Supplementary note: sequential changes in an antibody Fv modelled against thioredoxin from Acroporidae

Target, thioredoxin from Acroporidae (possibly one domain of the protein): MLEFEGSEKEYEHILKSYPDKLLVIDFFAEWCGPCRHMKPCLRECDEKYPEIVIVKVDVDANEAVANKENIEVMPTFIFYKNGMKLGEFSGSSKEALMNKIQEFLNDK
Starting antibody Fv, VH and VL: VH: EVKLLESGPGLVQPSQTLSLTCTVSGFSLTKSEVSWVRQPPGKGLEWIAAIEKDGDTEYNSALKSRLSINRDTSKSQVFLKMNSLQTEDTAIYFCTRDNKYIDSDYWGPGTMVTVSS VL: DIQMTQSPPSLSASLGDKVTITCQASQDVRRYLAWYQQKPGKAPRQLIRYFGLLQLGTPSRFSGSGSGRDFSFSISNVASEDIASYYCLQYGTLSTFGAGTKLEIK

Co-folded model of the target and the binder:
């Protein structure tokens, strides 16, 4: 999984860096228990789906990016492809996250 | 502005101990990993050692028995020590900061170490 | 330690060519692979991290791909400023450079 720390400009660069991949942006905090519970699921998804790239964004280290994406709840997962936002999901449901990944991978 | 600068003895004799210093500025050693990489003349790059932001150390396993890396965070310095030098240890020694950002990586200019009688 | 087998050791290309360099790891390194450029007499520079992420200032004609043990690096539309040596680095378990590839323009 790719760990991100940087500016809004650098974040926008990452969103376009993998043109054939579904980007799964995980907004988390170290103090967030539900975020920690999702770590095994994120590792499983990272290994299972070669078509995705998971980008981890610690909101405490990336306040400008978190504000840009209007992050209010954690964890929040935002989905991008080719710099275009496809959707978002908030919460700690493994099944819901995997269903969203499969939905966006099948979206033509 | 991020900078790294290596300093060392230049010429050393076989069996002696190498002591190198990397002096950094523009960032904190507690927030970035610093690595040592060497390059023998006309040869490729060889990763040697790293010290992580939390102070954990990593070593090239082929060299580990001869290496020690440590730091003084208050002086912004990273130290590399290599025992039992041989002529094969002749190289340019670089220190470098690898970060988690997509910004440019930062390298010192390197310092030449010649191991010769 | 993980060994990196980089191929070819040298390349000769014409301006405008596409060239490809490969690296094979002795063990699975997942996606933790970077590519470096070193021009003569200079310190190296990271061009690509996390198998395919171009660093800021890396031209879009550079690309990387791969996963696990097998990785590729390509330069499309080779230019004279691309004369350099290129190295892969695995950073999944410790760090290991490939032996390098010297690119020349004929």
């Amino acid at each position: 999984m790719l760990e991100f720390e940087g500016s809004e400009k650098e974040y926008e660069h990452i969103l376009k860096s993998y043109p054939d991949k579904l980007l799964v942006i995980d907004f988390f905090a170290e103090w967030c228990g539900p975020c920690r519970h999702m770590k095994p699921c994120l590792r499983e998804c990272d290994e299972k789906y070669p078509e995705i790239v998971i980008v981890k964004v610690d909101v405490d280290a990336n306040e400008a990016v978190a504000n840009k994406e209007n992050i209010e709840v954690m964890p929040t997962f935002i989905f991008y492809k080719n710099g275009m936002k496809l959707g978002e999901f908030s919460g700690s449901s493994k099944e819901a996250l995997m269903n969203k990944i499969q939905e966006f991978l099948n979206d033509k | 502005e991020v900078k790294l600068l290596e300093s060392g003895p230049g010429l050393v004799q076989p069996s002696q101990t190498l002591s190198l210093t990397c002096t950094v500025s523009g960032f904190s050693l507690t927030k970035s990993e610093v690595s040592w990489v060497r390059q023998p003349p006309g040869k490729g790059l060889e990763w040697i050692a790293a010290i992580e932001k939390d102070g954990d150390t990593e070593y090239n396993s082929a060299l580990k028995s001869r290496l020690s890396i440590n730091r003084d965070t208050s002086k912004s310095q990273v130290f590399l020590k290599m025992n039992s030098l041989q002529t094969e240890d002749t190289a340019i020694y670089f220190c470098t900061r690898d970060n988690k950002y997509i910004d440019s990586d930062y390298w010192g200019p390197g310092t030449m170490v010649t191991v010769s009688s | 330690d993980i060994q990196m087998t980089q191929s070819p050791p040298s390349l000769s290309a014409s301006l405008g060519d596409k060239v490809t360099i490969t690296c094979q790891a002795s063990q699975d390194v997942r996606r933790y692979l970077a590519w470096y450029q070193q021009k003569p007499g200079k310190a190296p520079r990271q061009l690509i991290r996390y198998f395919g992420l171009l660093q800021l200032g890396t031209p879009s004609r550079f690309s990387g791909s791969g996963s696990g043990r097998d990785f590729s690096f390509s330069i499309s539309n080779v230019a004279s400023e691309d004369i350099a040596s290129y190295y892969c680095l695995q950073y999944g378990t410790l760090s290991t450079f490939g032996a390098g590839t010297k690119l020349e323009i004929k």

Residues were numbered sequentially along each chain as shown, not by an antibody scheme. Whether a change helped, hurt or made no difference was decided by computation, as were all the structures; nothing was measured. Each mutant was built on the best design so far, called the incumbent, which at the outset was the starting design.

The modelled site on the target combined its N-terminal segment (Met1 to Gly6), one face of a helix (Lys9, Glu10, His13, Ile14, Ser17), the nearby Tyr18 and Lys21, and a second patch formed by Arg43, Asp46, Glu47, Pro50, Ile52 and Val53. It was thus partly greasy and partly charged, with several acidic side chains. In the starting design, VH Tyr101 and VH Ile102 of CDR-H3 lay against the target's Glu5 and its Glu10, His13 and Ile14. In CDR-L1, VL Arg31 and VL Tyr32 hydrogen-bonded through their side chains to the target's backbone, at Pro50 and Ile52 and at Met1, while VL Arg30 sat near the target's Arg43, a like charge. In CDR-L2, VL Tyr50, VL Phe51 and VL Leu53 covered Met1, Leu2, Ile14, Tyr18 and Val53 of the target, and VL Leu56 touched its Glu10.

The first mutant carried VH Y101G, VH I102L and VL F51V, and its computed interface was likely far worse than that of the incumbent, which was retained. The model did not place this mutant convincingly, so its new contacts could not be read. Before the changes, VH Tyr101 packed on the target's Glu5, VH Ile102 on Glu10, His13 and Ile14, and VL Phe51 on Tyr18 and Val53. Glycine removed one side chain and valine shortened another, which may have cost packing, but the three changes could not be separated.

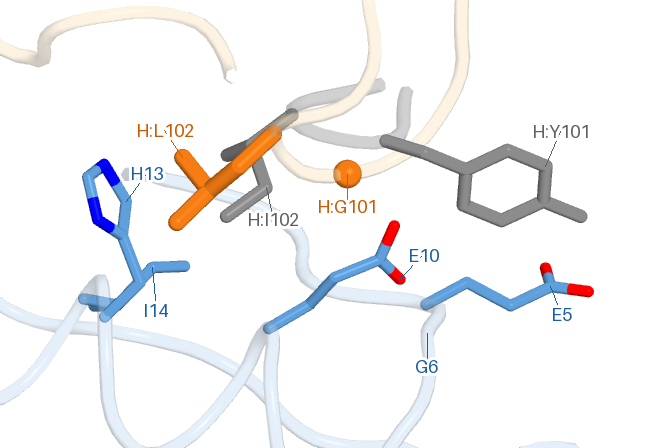
Close-up of VH Y101G and VH I102L laid onto the earlier design's pose, with the old side chains gray, the new ones orange and the target's Glu5, Gly6, Glu10, His13 and Ile14 blue. These views use one predicted model apiece and draw its polar contacts as dashes; the text goes by what most predictions agree on, which may be fewer bonds.

The next mutant carried VH Y101T alone. With this change the binder was predicted to bind more tightly, and the mutant became the incumbent. Where VH Tyr101 had packed only on the target's Glu5, VH Thr101 packed on Leu2 and Phe4, and its side chain hydrogen-bonded to the backbone of Glu3 and Glu5. Threonine is small, with both a methyl and a hydroxyl group, which probably suited a stretch offering greasy side chains and exposed backbone together.

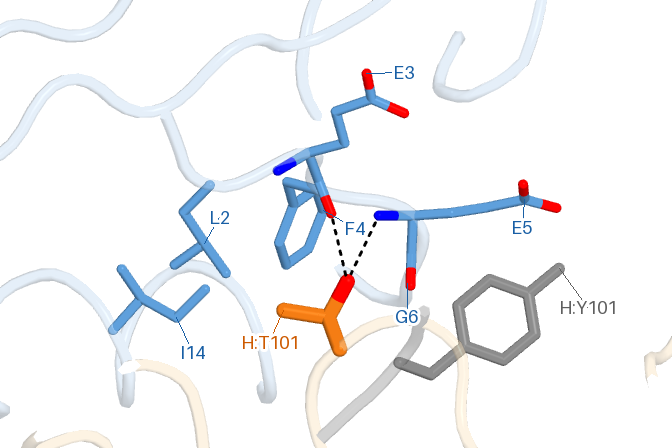
Close-up of VH Y101T with the target's Leu2, Glu3, Phe4, Glu5, Gly6 and Ile14.

VL R31W, VL Y50L and VL F51Y were then made together. The predicted outcome was a large loss of binding to the target, and the incumbent stood. Its VL Arg31 formed a salt bridge with the target's Asp46 and hydrogen-bonded to the backbone of Pro50 and Ile52; VL Tyr50 held Met1, Leu2 and Tyr18; VL Phe51 packed on Tyr18, Lys21 and Val53. No reliable arrangement was obtained for the mutant. Tryptophan carries no positive charge to pair with Asp46, a plausible part of the loss, though the share of each change was unknown.

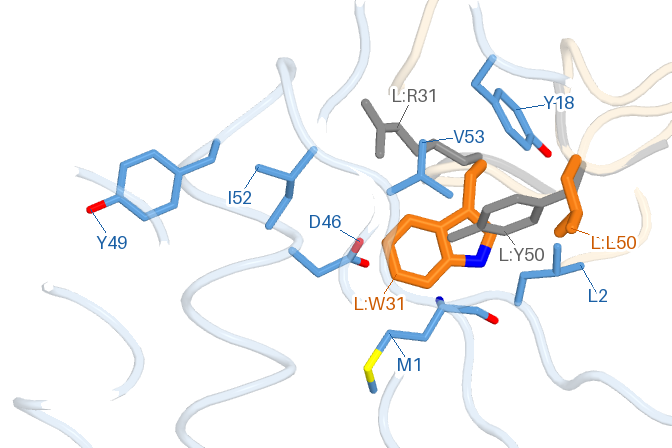
Close-up of VL R31W and VL Y50L laid onto the earlier design's pose, with the target's Met1, Leu2, Tyr18, Asp46, Tyr49, Ile52 and Val53.

The following mutant combined VH I102L, VL L54P and VL Q55M. Our model estimated that the set boosted binding, and all three were carried forward. VH Leu102 kept the packing of isoleucine on the target's Glu10, His13 and Ile14 and added a backbone hydrogen bond to Glu10. VL Pro54 preserved the backbone hydrogen bond to His13, VL Met55 grazed His13, and the unchanged VL Leu56 now packed on Glu10 and His13. Against this, VH Lys100 lost a salt bridge with Glu5, and VH Thr101 lost its contact with Phe4 and its hydrogen bond to the backbone of Glu3. The contacts moved both ways and did not show which change mattered.

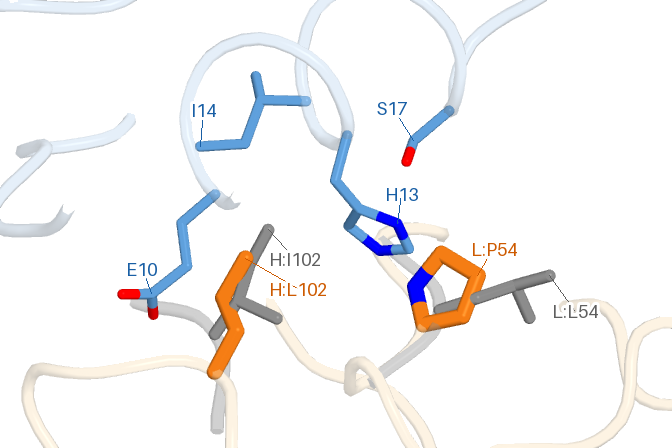
Close-up of VH I102L and VL L54P with the target's Glu10, His13, Ile14 and Ser17.

VL Y50L was next tested by itself. The complex formed by the target and this mutant was likely much looser than with the incumbent, which remained in place. VL Tyr50 had hydrogen-bonded through its side chain to the backbone of the target's Met1, packed on Met1 and Leu2, and made a backbone hydrogen bond to Tyr18. The mutant's own contacts could not be trusted. Leucine is greasy but has no hydroxyl group, so it could not replace the side-chain hydrogen bond, a likely reason for the drop.

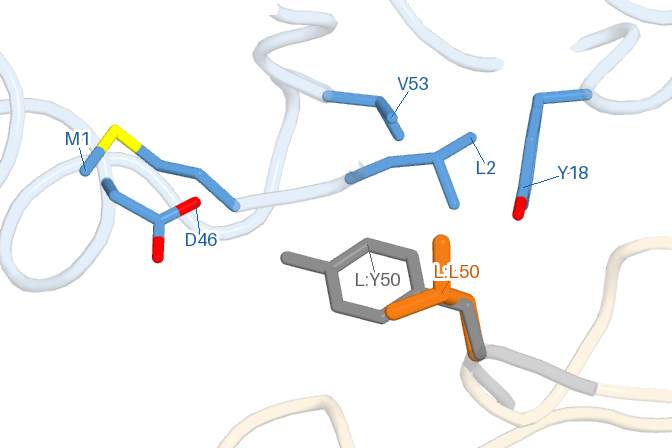
Close-up of VL Y50L laid onto the earlier design's pose, with the target's Met1, Leu2, Tyr18, Asp46 and Val53.

VH S32Y, VH T101S and VL F51V came together in the next mutant. Here the set was predicted to lower binding sharply, and the incumbent was kept. VH Ser32, in CDR-H1, had no steady contact with the target, and VH Thr101 by now only brushed Glu5 and Glu10. VL Phe51 was the most engaged of the three, packing on Tyr18, Lys21 and Val53. The loss of its aromatic ring may have contributed, but the mutant's placement was too uncertain to assign the effect.

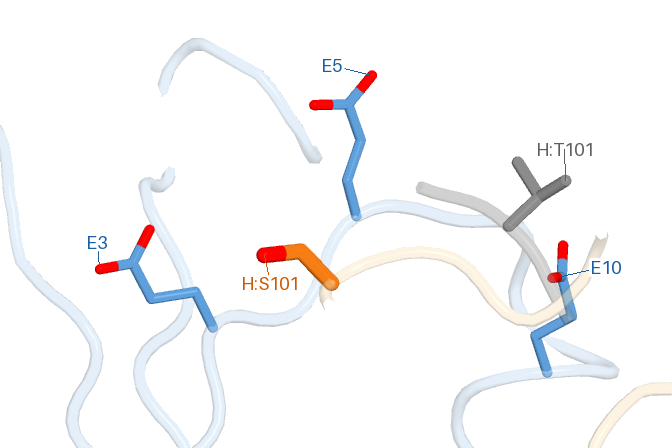
Close-up of VH T101S laid onto the earlier design's pose, with the target's Glu3, Glu5 and Glu10.

For the mutant with VH T101I, VH D103W and VL L56A, the computed interface was likely worse than that of the incumbent, which was not replaced. VH Ile101 packed on the target's Glu5, and VH Trp103 reached Phe4, Glu10, His13 and Ile14 and hydrogen-bonded to Glu10. Yet VH Leu102 lost its backbone hydrogen bond to Glu10 and its packing on Glu10 and Ile14, and VL Ala56 no longer held Glu10 and His13. The bulky tryptophan may have taken space that leucine had used, leaving new contacts in place of old ones.

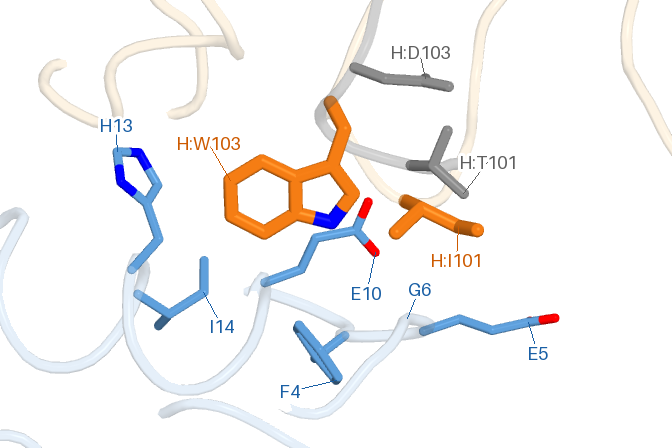
Close-up of VH D103W and VH T101I with the target's Phe4, Glu5, Gly6, Glu10, His13 and Ile14.

The next mutant bore VH K100V, VL R30Q and VL L56E. With these changes the binder was predicted to bind far more loosely, and the incumbent was unchanged. VH Lys100 had lightly touched the target's Glu5, VL Arg30 had paired with Glu47 while lying near Arg43, and VL Leu56 had packed on Glu10 and His13. The modelled mutant gave no dependable contacts. Together the changes removed two positive charges near acidic residues and placed a negative one near Glu10, which probably made the charges less favorable.

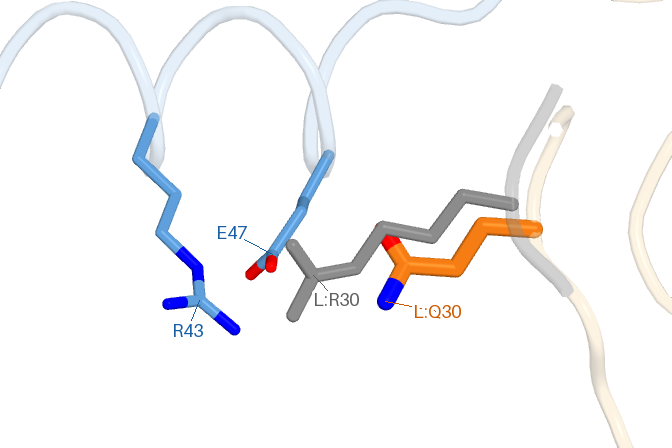
Close-up of VL R30Q laid onto the earlier design's pose, with the target's Arg43 and Glu47.

VH L102I, VL R30G and VL F51W followed as a set. The predicted outcome was a loss of binding to the target, and the incumbent held. VH Ile102 still packed on the target's Glu10 and His13 but missed Ile14 and the backbone hydrogen bond to Glu10, although VH Asp103 gained one there. VL Gly30 had no side chain to pair with Glu47, and VL Trp51 kept Tyr18 and Val53 but not Lys21. The lost charge pair was one likely cost among several.

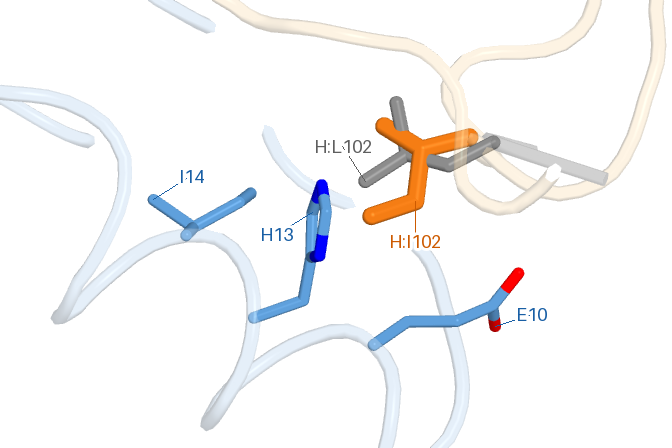
Close-up of VH L102I with the target's Glu10, His13 and Ile14.

VL Y32F was a single change in CDR-L1. Our model estimated that it strongly diminished binding, so the incumbent was retained. The side chain of VL Tyr32 had hydrogen-bonded to the backbone of the target's Met1. Phenylalanine keeps the ring but lacks the hydroxyl group, so the loss of that bond is the likeliest explanation, although the mutant itself was not confidently placed.

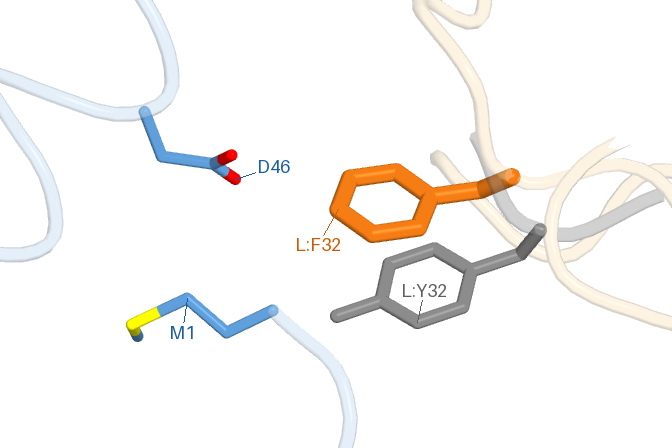
Close-up of VL Y32F with the target's Met1 and Asp46.

Another mutant combined VH L102I, VH D103S and VL R49L, the last in the framework just before CDR-L2. The complex formed by the target and this mutant was likely tighter than with the incumbent, and it took over that role. VH Ile102 packed on the target's Phe4, Glu10, His13 and Ile14, though the backbone hydrogen bond to Glu10 was gone. VH Asp103 had only skimmed Glu10, whereas the side chain of VH Ser103 hydrogen-bonded to the backbone of Glu5. VL Arg49 had scarcely met Tyr18; VL Leu49 packed on Leu2. VH Thr101 now packed on Glu5, and VL Leu56 exchanged Glu10 for Lys9. Serine removed a negative charge from an acidic neighborhood, which may have helped, but the gain belonged to the set.

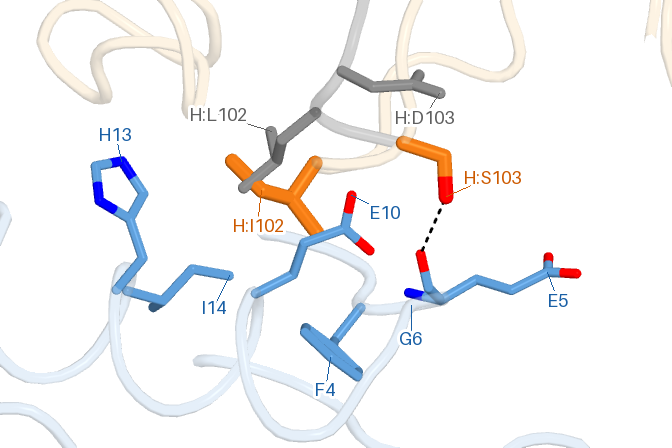
Close-up of VH L102I and VH D103S with the target's Phe4, Glu5, Gly6, Glu10, His13 and Ile14.

VH T101I was then examined alone. Here the change was predicted to lower binding greatly, and the incumbent stayed. VH Ile101 packed on the target's Glu3 instead of Glu5, VH Ser103 lost its hydrogen bond to the backbone of Glu5, and VL Phe51 lost Lys21. Isoleucine is bulkier than threonine and wholly nonpolar, probably a poor match for this acidic stretch, yet the contacts alone hardly account for so large a drop.

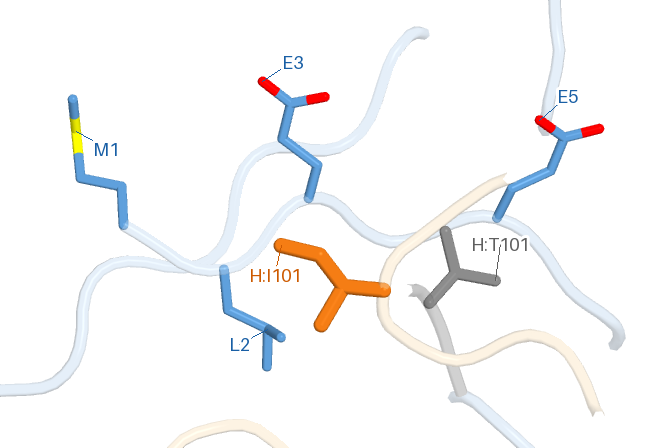
Close-up of VH T101I with the target's Met1, Leu2, Glu3 and Glu5.

With VL L49Y, VL Y50I and VL L53H together, the computed interface was likely far worse than that of the incumbent, which was kept. VL Leu49 had packed on the target's Leu2, VL Tyr50 had bonded to Met1 and Tyr18 while packing on Met1, Leu2 and Val53, and VL Leu53 had packed on Leu2, Ile14 and Tyr18 with a backbone hydrogen bond to Tyr18. The mutant's contacts were not reliably resolved. Isoleucine, like leucine, lacks the hydroxyl group of tyrosine, a likely contributor, while the other two changes could not be judged separately.

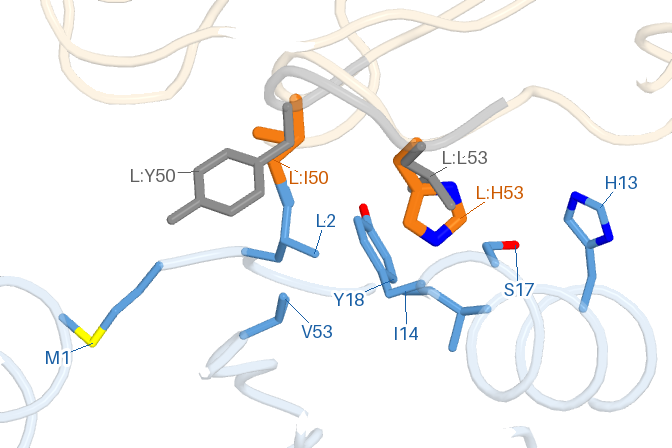
Close-up of VL L53H and VL Y50I with the target's Met1, Leu2, His13, Ile14, Ser17, Tyr18 and Val53.

VL F51V was also tried by itself. With this change the binder was predicted to bind much more loosely, and the incumbent remained. VL Phe51 had packed on the target's Tyr18, Lys21 and Val53; VL Val51 held none of them steadily, and VL Arg31 lost its hydrogen bond to the backbone of Pro50. Valine is smaller and has no aromatic ring, so it probably could not fill the same space.

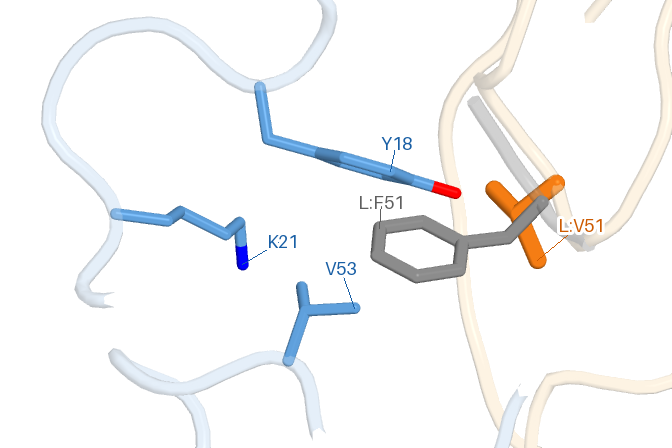
Close-up of VL F51V with the target's Tyr18, Lys21 and Val53.

VL Y50L, VL F51L and VL L53H were combined in a further mutant. The predicted outcome was a large loss of binding to the target, and the incumbent was not displaced. These three residues had together covered Met1, Leu2, Ile14, Tyr18, Lys21 and Val53 of the target, and no trustworthy contacts replaced theirs. The set removed two aromatic rings and put a polar side chain where leucine had met greasy residues, which may explain the drop without dividing it among the changes.

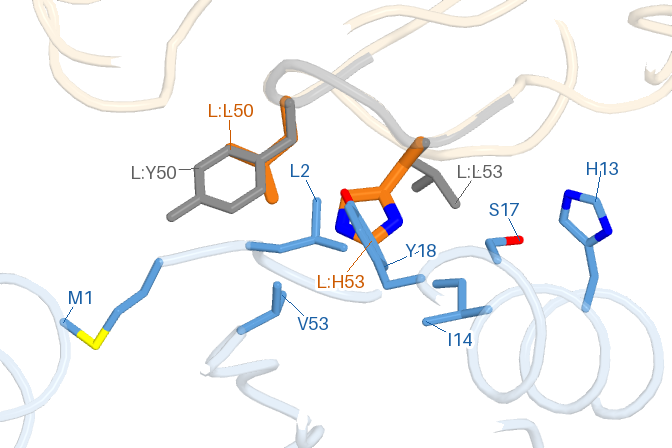
Close-up of VL Y50L and VL L53H laid onto the earlier design's pose, with the target's Met1, Leu2, His13, Ile14, Ser17, Tyr18 and Val53.

The best design overall was therefore the mutant that introduced VH L102I, VH D103S and VL R49L. Relative to the start it carried VH Y101T, VH D103S, VL R49L, VL L54P and VL Q55M, with VH Ile102 restored, and it was predicted to bind far better than the starting design: VH: EVKLLESGPGLVQPSQTLSLTCTVSGFSLTKSEVSWVRQPPGKGLEWIAAIEKDGDTEYNSALKSRLSINRDTSKSQVFLKMNSLQTEDTAIYFCTRDNKTISSDYWGPGTMVTVSS VL: DIQMTQSPPSLSASLGDKVTITCQASQDVRRYLAWYQQKPGKAPRQLILYFGLPMLGTPSRFSGSGSGRDFSFSISNVASEDIASYYCLQYGTLSTFGAGTKLEIK

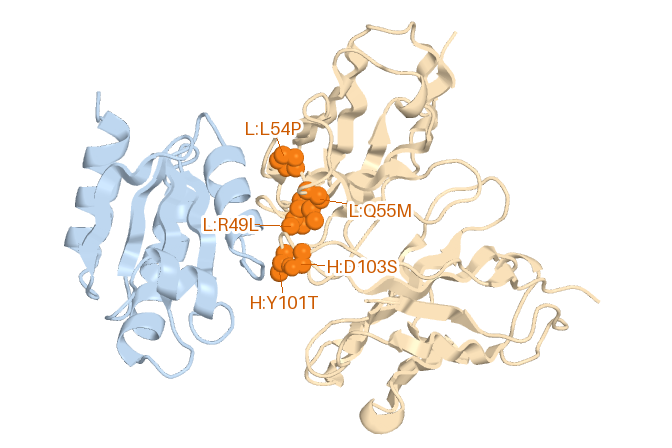
The whole final complex, with the target pale blue, the binder pale orange and the side chains that differ from the start shown as orange spheres.

Taken together, the predictions favored a light chain that grips the target's N-terminus and Tyr18 with aromatic side chains, two of them bearing hydroxyl groups. VL 50 and VL 32 called for tyrosine, since leucine at the first and phenylalanine at the second were each costly alone. VL 51 called for phenylalanine: valine alone was costly, and tyrosine, tryptophan and leucine appeared only in losing sets. VL 53 and VL 56 seemed to prefer leucine, and VL 30 and VL 31 arginine near the target's Glu47 and Asp46, but their replacements were never tested singly. On the heavy chain, VH 101 favored threonine, small and partly polar, over tyrosine and especially isoleucine. VH 102 wanted a greasy aliphatic side chain against His13 and Ile14, with isoleucine and leucine not clearly ranked. Serine at VH 103, leucine at VL 49, and proline and methionine at VL 54 and VL 55 came from winning sets, so their individual worth is unproven. The predictions advised against trimming the aromatic residues of CDR-L2, removing the tyrosine hydroxyl groups that meet Met1, or placing a bulky greasy side chain at VH 101; more tentatively, they also spoke against adding negative charge near Glu10.